# Substitutions in a nanobody against a ribosomal protein acetylating enzyme

A tryptophan, just after a proline in a helical stretch, is the landmark of this site on the ribosomal protein acetylating enzyme from Fructilactobacillus florum. Around it lie more helical surface and strands carrying both acidic and basic side chains.

Target: MSPIKIDHELSLRLPDVASDAPALFAQLAASRTTIAKWLPWADQITSPEQEATFLRMSKQDRGLLLVITADQRPVGMVSFNRFMNEQREAEVGYWLGNQVTGRGIMHRSLQALCEYGFANYPLEKIWVKVAVDNVASNAVVRGAGFQLKTVKPQALELHGRFHDENWWLLQATDFKPKRVSEKG

Starting nanobody: QVQLQESGGGTVQPGGSLKLSCSAAPELDISHRTIGWFRQAPGQEREFVAGIRGNGGSTYYADSVKGRFTISRDNAMNAVYLQMNSVKAEDTAVYYCAASRRAYEGFSERYFLYWGQGTQVTVSS

Backbone model:
């Protein structure tokens, strides 16, 4: 897979374990409290070697895992966590380092991933599932053109408690191909 | 291409025992992954039953099965087991094995990337 060039500063690409694990770990460690609040796995990655292990394991996964680079520096990840091929659907996950939030990076990265997904996989629907209380993530998803489809009670377990979850939908029929670099 | 396969389902009398197995394909190493057992009875949503974290991690059980069911892992066999003792009619369900993306995750369905096809357990009174 060739890198997805979003604009002059921003791209999505496959991970390079050796170079990306230390950089992604640094982003994660600097942002751990914020990320772990909504993504509990962040508490379990305590070294660059553990991030490298995750990146190597991702080659076994049926999803697609991409590094977000800003000015050629890894700053986060965006992914299709799984494909439901018989239903022609996929589910998205993502995280971004705190130091680069507020620049529209996740919004543009999510749009680019969805454009790539509709163009390269037999998808009719793309889902993002977000805890109702995660205000920032819900705003990113809504801004990327997803429509709130339903609220699923107690669908997400975080730190020993179940939370209501917004299920956001982007349909292929609502999506028109266009130049990715023109949008954020 | 099946990466997780459940086996050991069948009919069992109330108070009896049954052992479920979950075998992973060689290309899916589950030793670092959290493994969960989930079940779905007719007309019900799928619910968590038991889980075991990767790398010799702790086990966790739903209140409805605690003390009766035991989850265990055999990394040499790339497999996980659910020992079901003192079964009750409400344990009748299709049982699913699932593996997480990361080594240490919660037990919500969304954290599980790989799912087996399920095995039926019927507790007949």
């Amino acid at each position: 897979m060739s890198p997805i060039k979003i604009d002059h500063e921003l791209s999505l690409r496959l991970p390079d374990v050796a170079s990306d694990a230390p950089a992604l770990f640094a982003q994660l460690a600097a942002s751990r409290t914020t990320i772990a609040k909504w993504l509990p796995w962040a508490d379990q990655i305590t070294s660059p070697e553990q991030e490298a292990t995750f990146l190597r394991m991702s080659k076994q996964d049926r999803g697609l895992l991409l590094v977000i680079t800003a000015d050629q520096r890894p700053v986060g990840m965006v992914s299709f966590n799984r494909f439901m091929n018989e239903q022609r659907e996929a589910e998205v996950g993502y995280w971004l380092g705190n130091q680069v939030t507020g620049r529209g990076i996740m919004h543009r990265s999510l749009q680019a991933l969805c454009e790539y997904g509709f163009a390269n996989y037999p998808l009719e629907k793309i889902w993002v599932k977000v805890a109702v209380d995660n205000v920032a993530s819900n705003a990113v998803v809504r801004g990327a053109g997803f429509q709130l489809k339903t609220v699923k009670p107690q669908a997400l377990e975080l730190h020993g408690r179940f939370h209501d979850e917004n299920w956001w939908l982007l349909q292929a029929t609502d999506f028109k191909p266009k130049r990715v670099s023109e949008k954020g | 291409q099946v990466q997780l396969q459940e086996s050991g389902g069948g009919t069992v009398q109330p108070g009896g025992s049954l052992k479920l197995s979950c075998s992973a394909a060689p290309e899916l190493d589950i030793s670092h992954r959290t493994i969960g057992w989930f079940r779905q009875a007719p007309g019900q949503e799928r619910e968590f039953v038991a889980g075991i974290r990767g790398n010799g991690g702790s086990t966790y059980y739903a209140d409805s099965v605690k003390g009766r069911f035991t989850i265990s892992r055999d990394n040499a066999m790339n497999a996980v087991y659910l020992q079901m003792n003192s079964v009750k009619a409400e344990d009748t369900a299709v049982y699913y094995c699932a593996a997480s993306r990361r080594a240490y995750e919660g037990f919500s369905e969304r954290y599980f990337l790989y799912w087996g096809q399920g095995t039926q357990v019927t507790v007949s009174s």

All structures and binding effects here came from computation, not experiment. Numbering is sequential along each chain rather than by an antibody scheme. Each step was built on the best design so far, the incumbent, and compared with it.

## Step 1: H32->L

H32 sat in CDR1 of the starting nanobody, which had no reliable docked position. For predicted binding, H32->L was beneficial, and the variant became the incumbent. The leucine rested against the target's T53 and M57, a helical surface that probably suited a nonpolar side chain better than an imidazole.

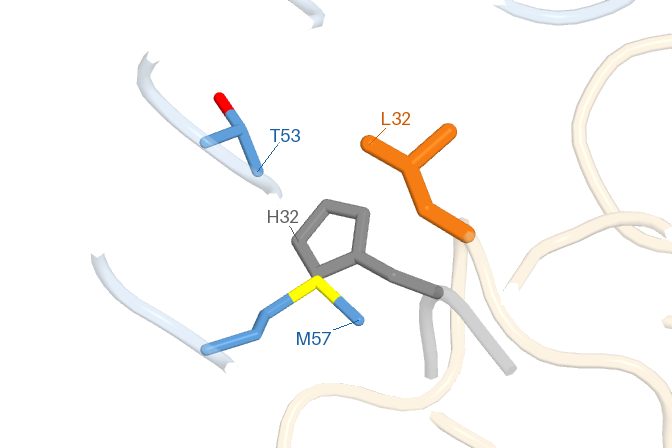
H32->L beside target T53 and M57, with the old side chain gray, the new one orange and target residues blue. Here and below, any dashes link polar atoms that lie close in one sampled model; some don't hold up in repeat predictions, and the text doesn't count them.

## Step 2: S108->E

S108, in CDR3, had no consistent contact with the target. The S108->E variant was a weaker predicted binder than the incumbent and was dropped. Its placement became uncertain, and no lost serine contact explained why.

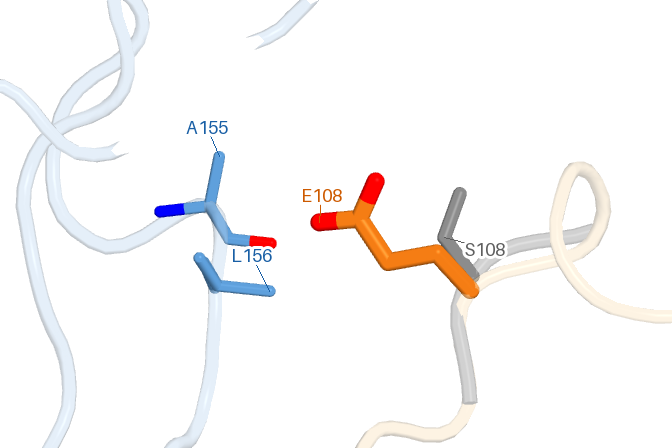
S108->E with target A155 and L156.

## Step 3: R101->F, R102->K, F107->L, R110->Q

In CDR3, R101 lay against target N81, R102 against target W41 and F54, and F107 grazed target E157. R110 formed salt bridges with the target's E91 and E165 and a backbone hydrogen bond to its R82, while lying against its like-charged K129.

In silico, affinity declined sharply, and no dependable complex emerged. Neutral glutamine could not replace the salt bridges, though any of the substitutions may have contributed.

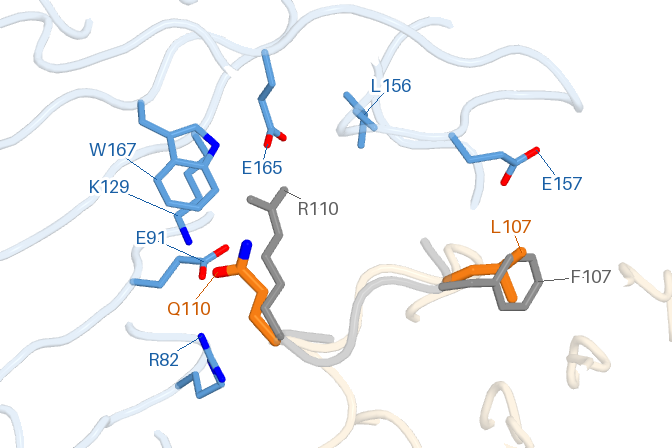
R110->Q and F107->L laid onto the earlier pose, near target R82, E91, K129, E157 and E165.

## Step 4: N55->F

N55, in CDR2, hydrogen-bonded to target Q50 and the backbone of target Q44. N55->F was predicted to be strongly unfavorable for binding, and the docking became unreliable. The ring could make neither bond and was probably too bulky for this spot.

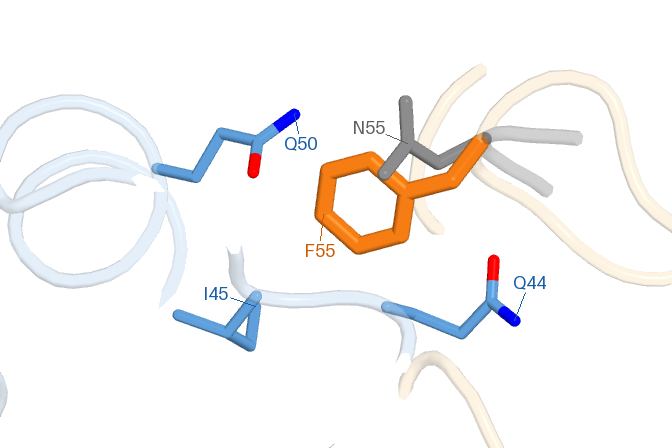
N55->F laid onto the earlier pose, with target Q44, I45 and Q50.

## Step 5: Y111->P

Y111, in CDR3, only brushed the target's L156 and E165. The model suggested that Y111->P left affinity much lower than before, with no settled pose. Such light contacts hardly explained the drop. Proline more likely distorted the loop beside the binder's R110.

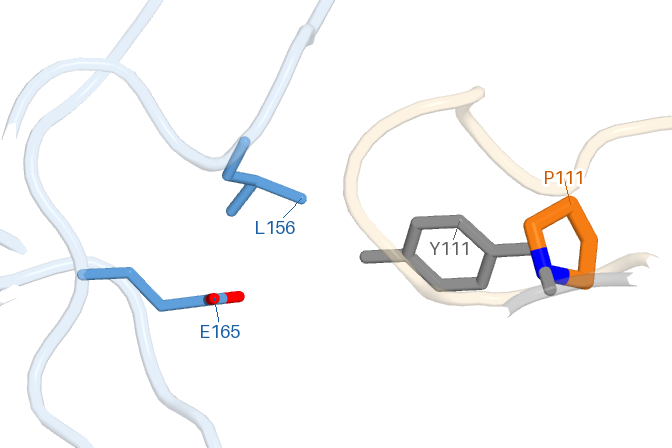
Y111->P laid onto the earlier pose, with target L156 and E165.

## Step 6: L32->Y

L32 was resting on the target's T53 and M57. The modelled complex bearing L32->Y was likely far looser than the incumbent's and could not be placed with confidence. With histidine also faring worse than leucine, the patch seemed to prefer an aliphatic side chain to a polar ring.

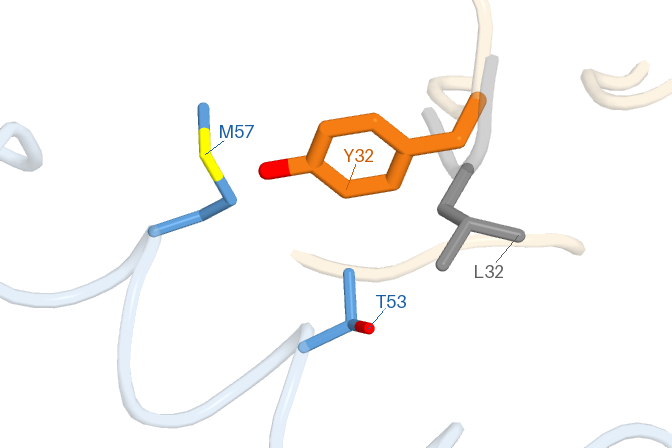
L32->Y with target T53 and M57.

## Step 7: R33->E, G56->S, R102->K, Y104->K

R33, in CDR1, lay along target M57 and formed a salt bridge with target D61. G56, in CDR2, had no steady partner, while R102 leaned on target W41 and F54. Y104, in CDR3, covered the target's P40 and W41 and hydrogen-bonded to its E157 and H159 backbone.

For predicted binding, the set was very harmful, leaving no trustworthy pose. Putting a glutamate opposite the target's D61 was one plausible cause, though it was not tested alone.

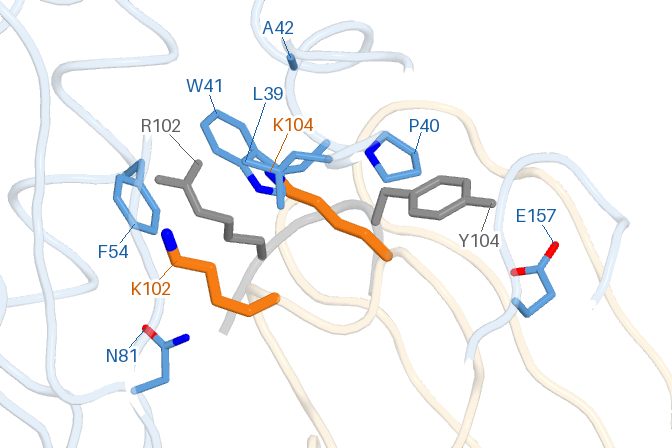
Y104->K and R102->K laid onto the earlier pose, near target P40, W41, F54 and E157.

## Step 8: R101->Q, R110->N, L113->T

R101 contacted target N81, R110 paired with target E91 and E165, and L113, also in CDR3, sat against target D61. This variant was a much weaker predicted binder, and its orientation was unresolved. As in step 3, position 110 lost its charge, but other substitutions again clouded the attribution.

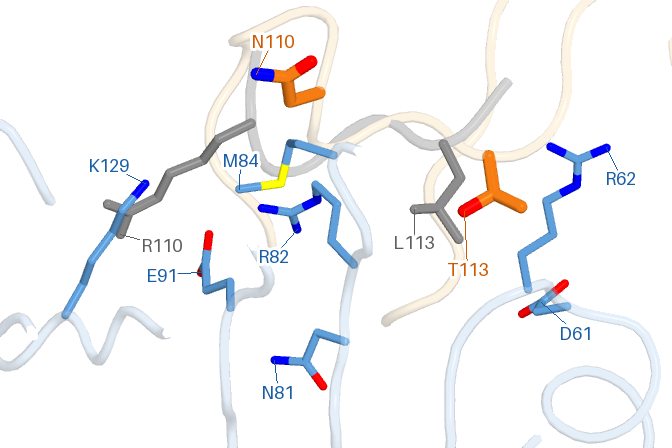
R110->N and L113->T near target D61, R82, E91 and K129.

## Step 9: R101->M, F107->W, Y111->F, F112->Y

Within CDR3, R101 rested on target N81, F107 skimmed target E157, Y111 skimmed target L156 and E165, and F112 had no regular contact. In silico, affinity improved over the incumbent, and all four substitutions were carried forward.

M101 lay against the target's F54 as well as N81. W107 still grazed target E157, F111 brushed target R82 and L156, and Y112 just reached target R82. A flexible, uncharged methionine may have suited the F54 ring, but no substitution could be credited individually.

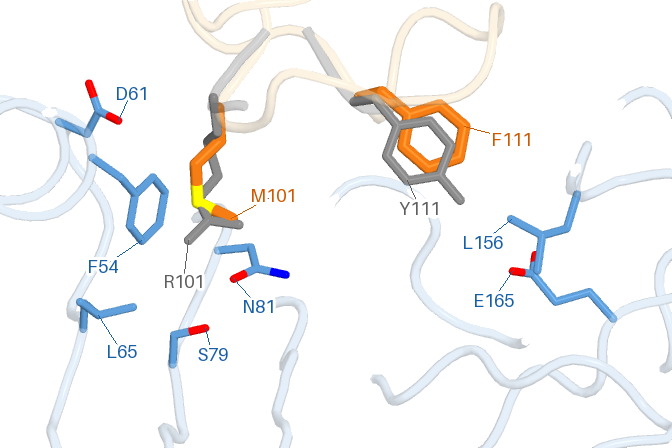
R101->M and Y111->F near target F54, N81, L156 and E165.

## Step 10: I35->M, N55->G, S108->E

Neither I35, in CDR1, nor S108 touched the target consistently, while N55 hydrogen-bonded to target Q44 and Q50. The combination was predicted to be favorable for binding and became the incumbent.

M35 still had no steady contact, G55 grazed target Q44, and E108 grazed target A155. The pose shifted, so that L32 reached target Q44 and F54 and R33 hydrogen-bonded to target Q60. Meanwhile M101, R102 and A103 lost their packing with target N81, W41 and Q44, respectively.

Removing the side chain at 55 may have let the nanobody settle differently, though that substitution was not isolated. S108->E had lowered predicted affinity on its own, so its effect may have depended on context or simply been outweighed.

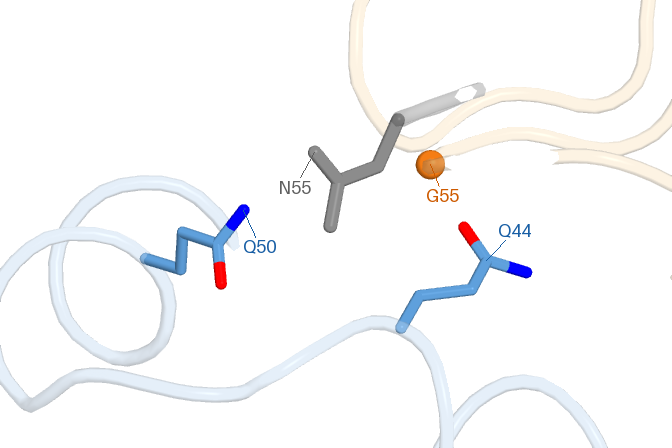
N55->G with target Q44 and Q50.

## Step 11: R33->Y

R33 now lay along the target's M57, hydrogen-bonded to its Q60 and formed a salt bridge with its D61. The model suggested that R33->Y left affinity far lower, with no convincing docked arrangement. Tyrosine probably could not match arginine's combination of a flexible stem for packing and a charged tip for the aspartate.

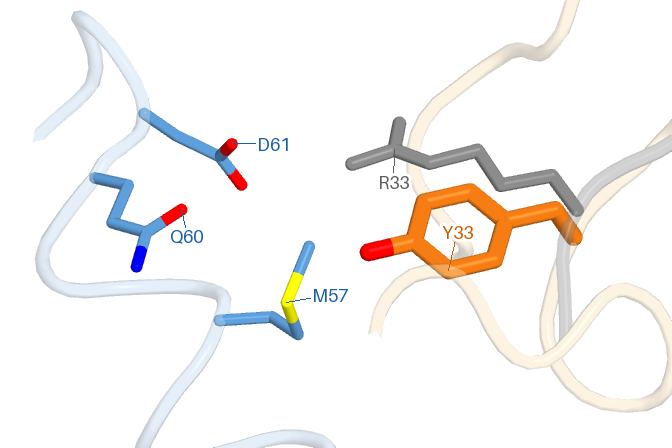
R33->Y with target M57, Q60 and D61.

## Step 12: L32->M, R53->Y, G55->N, L113->D

L32 nestled among target Q44, Q50, T53, F54 and M57. In CDR2, R53 made a salt bridge with target E157 and hydrogen-bonded to its backbone, and G55 brushed target Q44. L113 rested on target D61.

The modelled complex was likely much looser than the incumbent's, and its geometry was uncertain. An aspartate facing the target's D61 could have been repelled, and asparagine may no longer have fitted the shifted pose. These effects could not be separated.

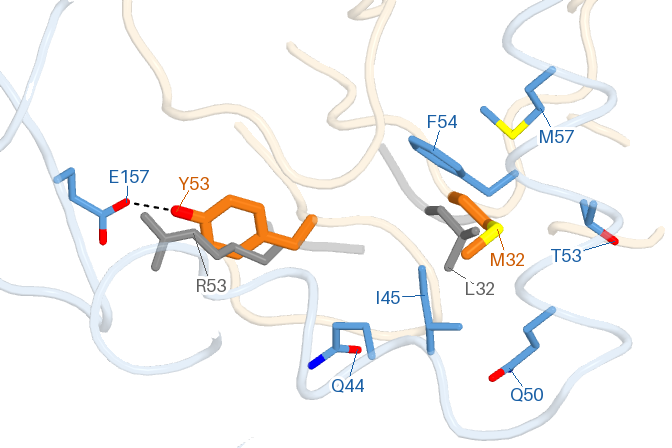
L32->M and R53->Y near target T53, F54, M57 and E157.

## Step 13: E27->R, L32->Y, R110->L, L113->N

E27, in CDR1, hydrogen-bonded through its backbone to target Q60. L32 occupied its helical patch and L113 contacted target D61. R110 paired with target E165 and lay on target W167, close to the positive target K129.

For predicted binding, these substitutions were severely harmful, and no reliable pose remained. L32->Y had already been costly alone, so this said little about the others.

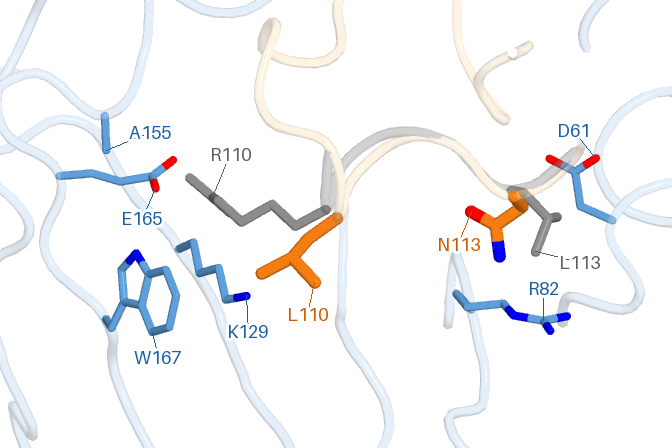
R110->L and L113->N laid onto the earlier pose, near target D61, K129, E165 and W167.

## Step 14: G54->S

G54, in CDR2, made only glancing contact with target Q44. The G54->S variant was a far weaker predicted binder and did not dock dependably. The contact alone did not account for this. The loop may have needed glycine's backbone freedom or lacked room for a side chain.

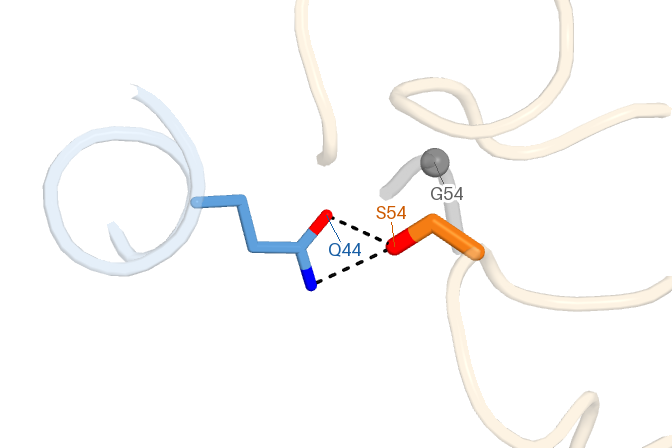
G54->S with target Q44.

## Step 15: R33->N, Y104->T, E105->F

R33 engaged target M57, Q60 and D61. Y104 now lay against target N81 and hydrogen-bonded to target E91. E105, in CDR3, covered the target's P40 and W41 and hydrogen-bonded to its Q44 and W41 backbone.

In silico, affinity declined steeply and the pose became indeterminate. Losing the R33 salt bridge or the E105 hydrogen bonds could each have contributed.

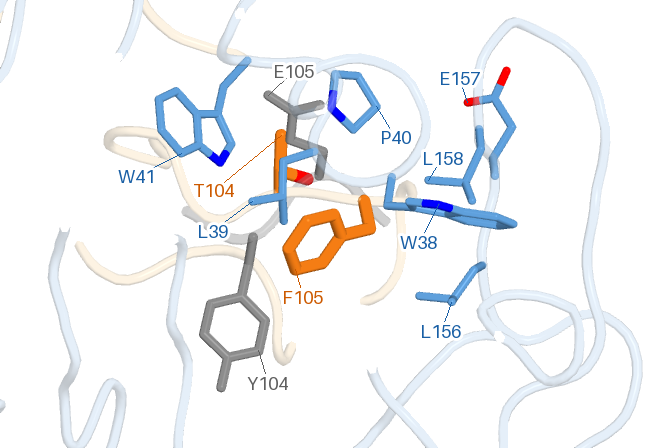
E105->F and Y104->T near target W38, P40, W41 and E157.

## Step 16: Y104->A

Y104 still contacted the target's N81 and E91. Y104->A was predicted to be favorable for binding and was kept.

The alanine only brushed target W41, but contacts changed elsewhere. L32 traded target Q44 for I45, and E105 traded target P40 for L39. R53 gained target P40 while losing its salt bridge to target E157. Removing the ring perhaps let the loops seat better, outweighing the lost hydrogen bond. The lysine and threonine tried here had come with other substitutions, so they had never shown that tyrosine was needed.

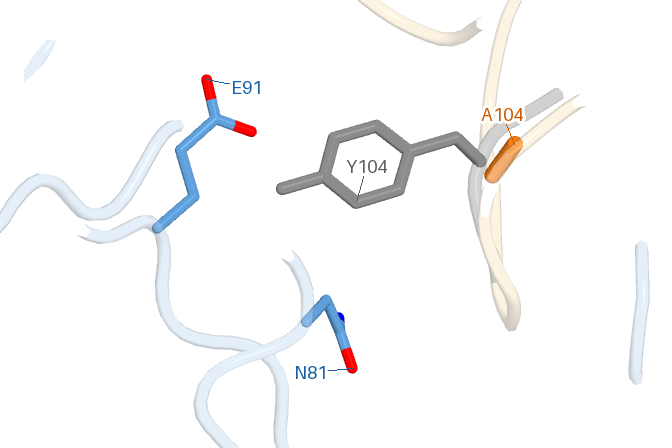
Y104->A with target N81 and E91.

## Step 17: A103->P

A103, in CDR3, sat against target W41. The model suggested that A103->P left affinity lower than before, so alanine stayed.

Proline kept that contact and added target N81, and E105 moved away from the like-charged target E165. However, L32 lost target I45, and R102 lost its hydrogen bond to the target's F54 backbone. A stiffer loop probably cost more than the extra contact returned.

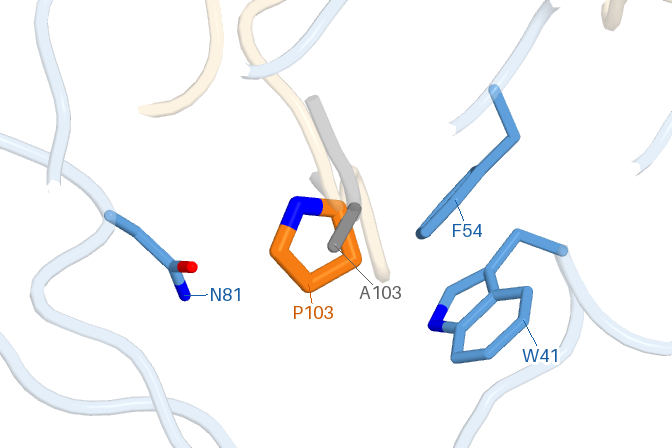
A103->P with target W41, F54 and N81.

## The resulting design

The best design came from step 16. It carried H32->L, I35->M, N55->G, R101->M, Y104->A, F107->W, S108->E, Y111->F and F112->Y. Its predicted binding was far better than the starting nanobody's, and its interface was modelled with confidence.

Final nanobody: QVQLQESGGGTVQPGGSLKLSCSAAPELDISLRTMGWFRQAPGQEREFVAGIRGGGGSTYYADSVKGRFTISRDNAMNAVYLQMNSVKAEDTAVYYCAASMRAAEGWEERFYLYWGQGTQVTVSS

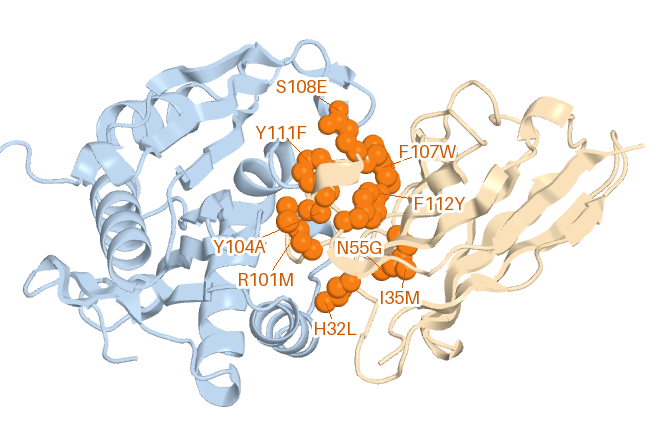
The final complex, with the target pale blue, the binder pale orange and side chains that differ from the start as orange spheres.

## What this target wants

The predictions favored an aliphatic leucine at binder position 32, against the target's I45, Q50, T53, F54 and M57, and an arginine at 33, reaching its Q60 and D61. Single substitutions supported both choices. The target's D61 also met the binder's R102, L113 and Y114, with R102 extending across target F54, M57, S58 and L65.

On the strands, the favored design placed R110 against target E165 and W167, M101 against target N81 and R82, W107 and Y60 against target E157, and F111 against target L156. These preferences were less certain, since none of those residues was shown to be needed apart from other changes, except that proline at 111 had been costly in the earlier, tyrosine-bearing loop.

Elsewhere the predictions favored small residues: glycine at 54, alanine at 103 and 104 near target W41, and, more tentatively, glycine at 55. They argued against tyrosine at 32 or 33, phenylalanine at 55, proline at 103 or 111 and, on weaker evidence, acidic side chains facing the target's D61.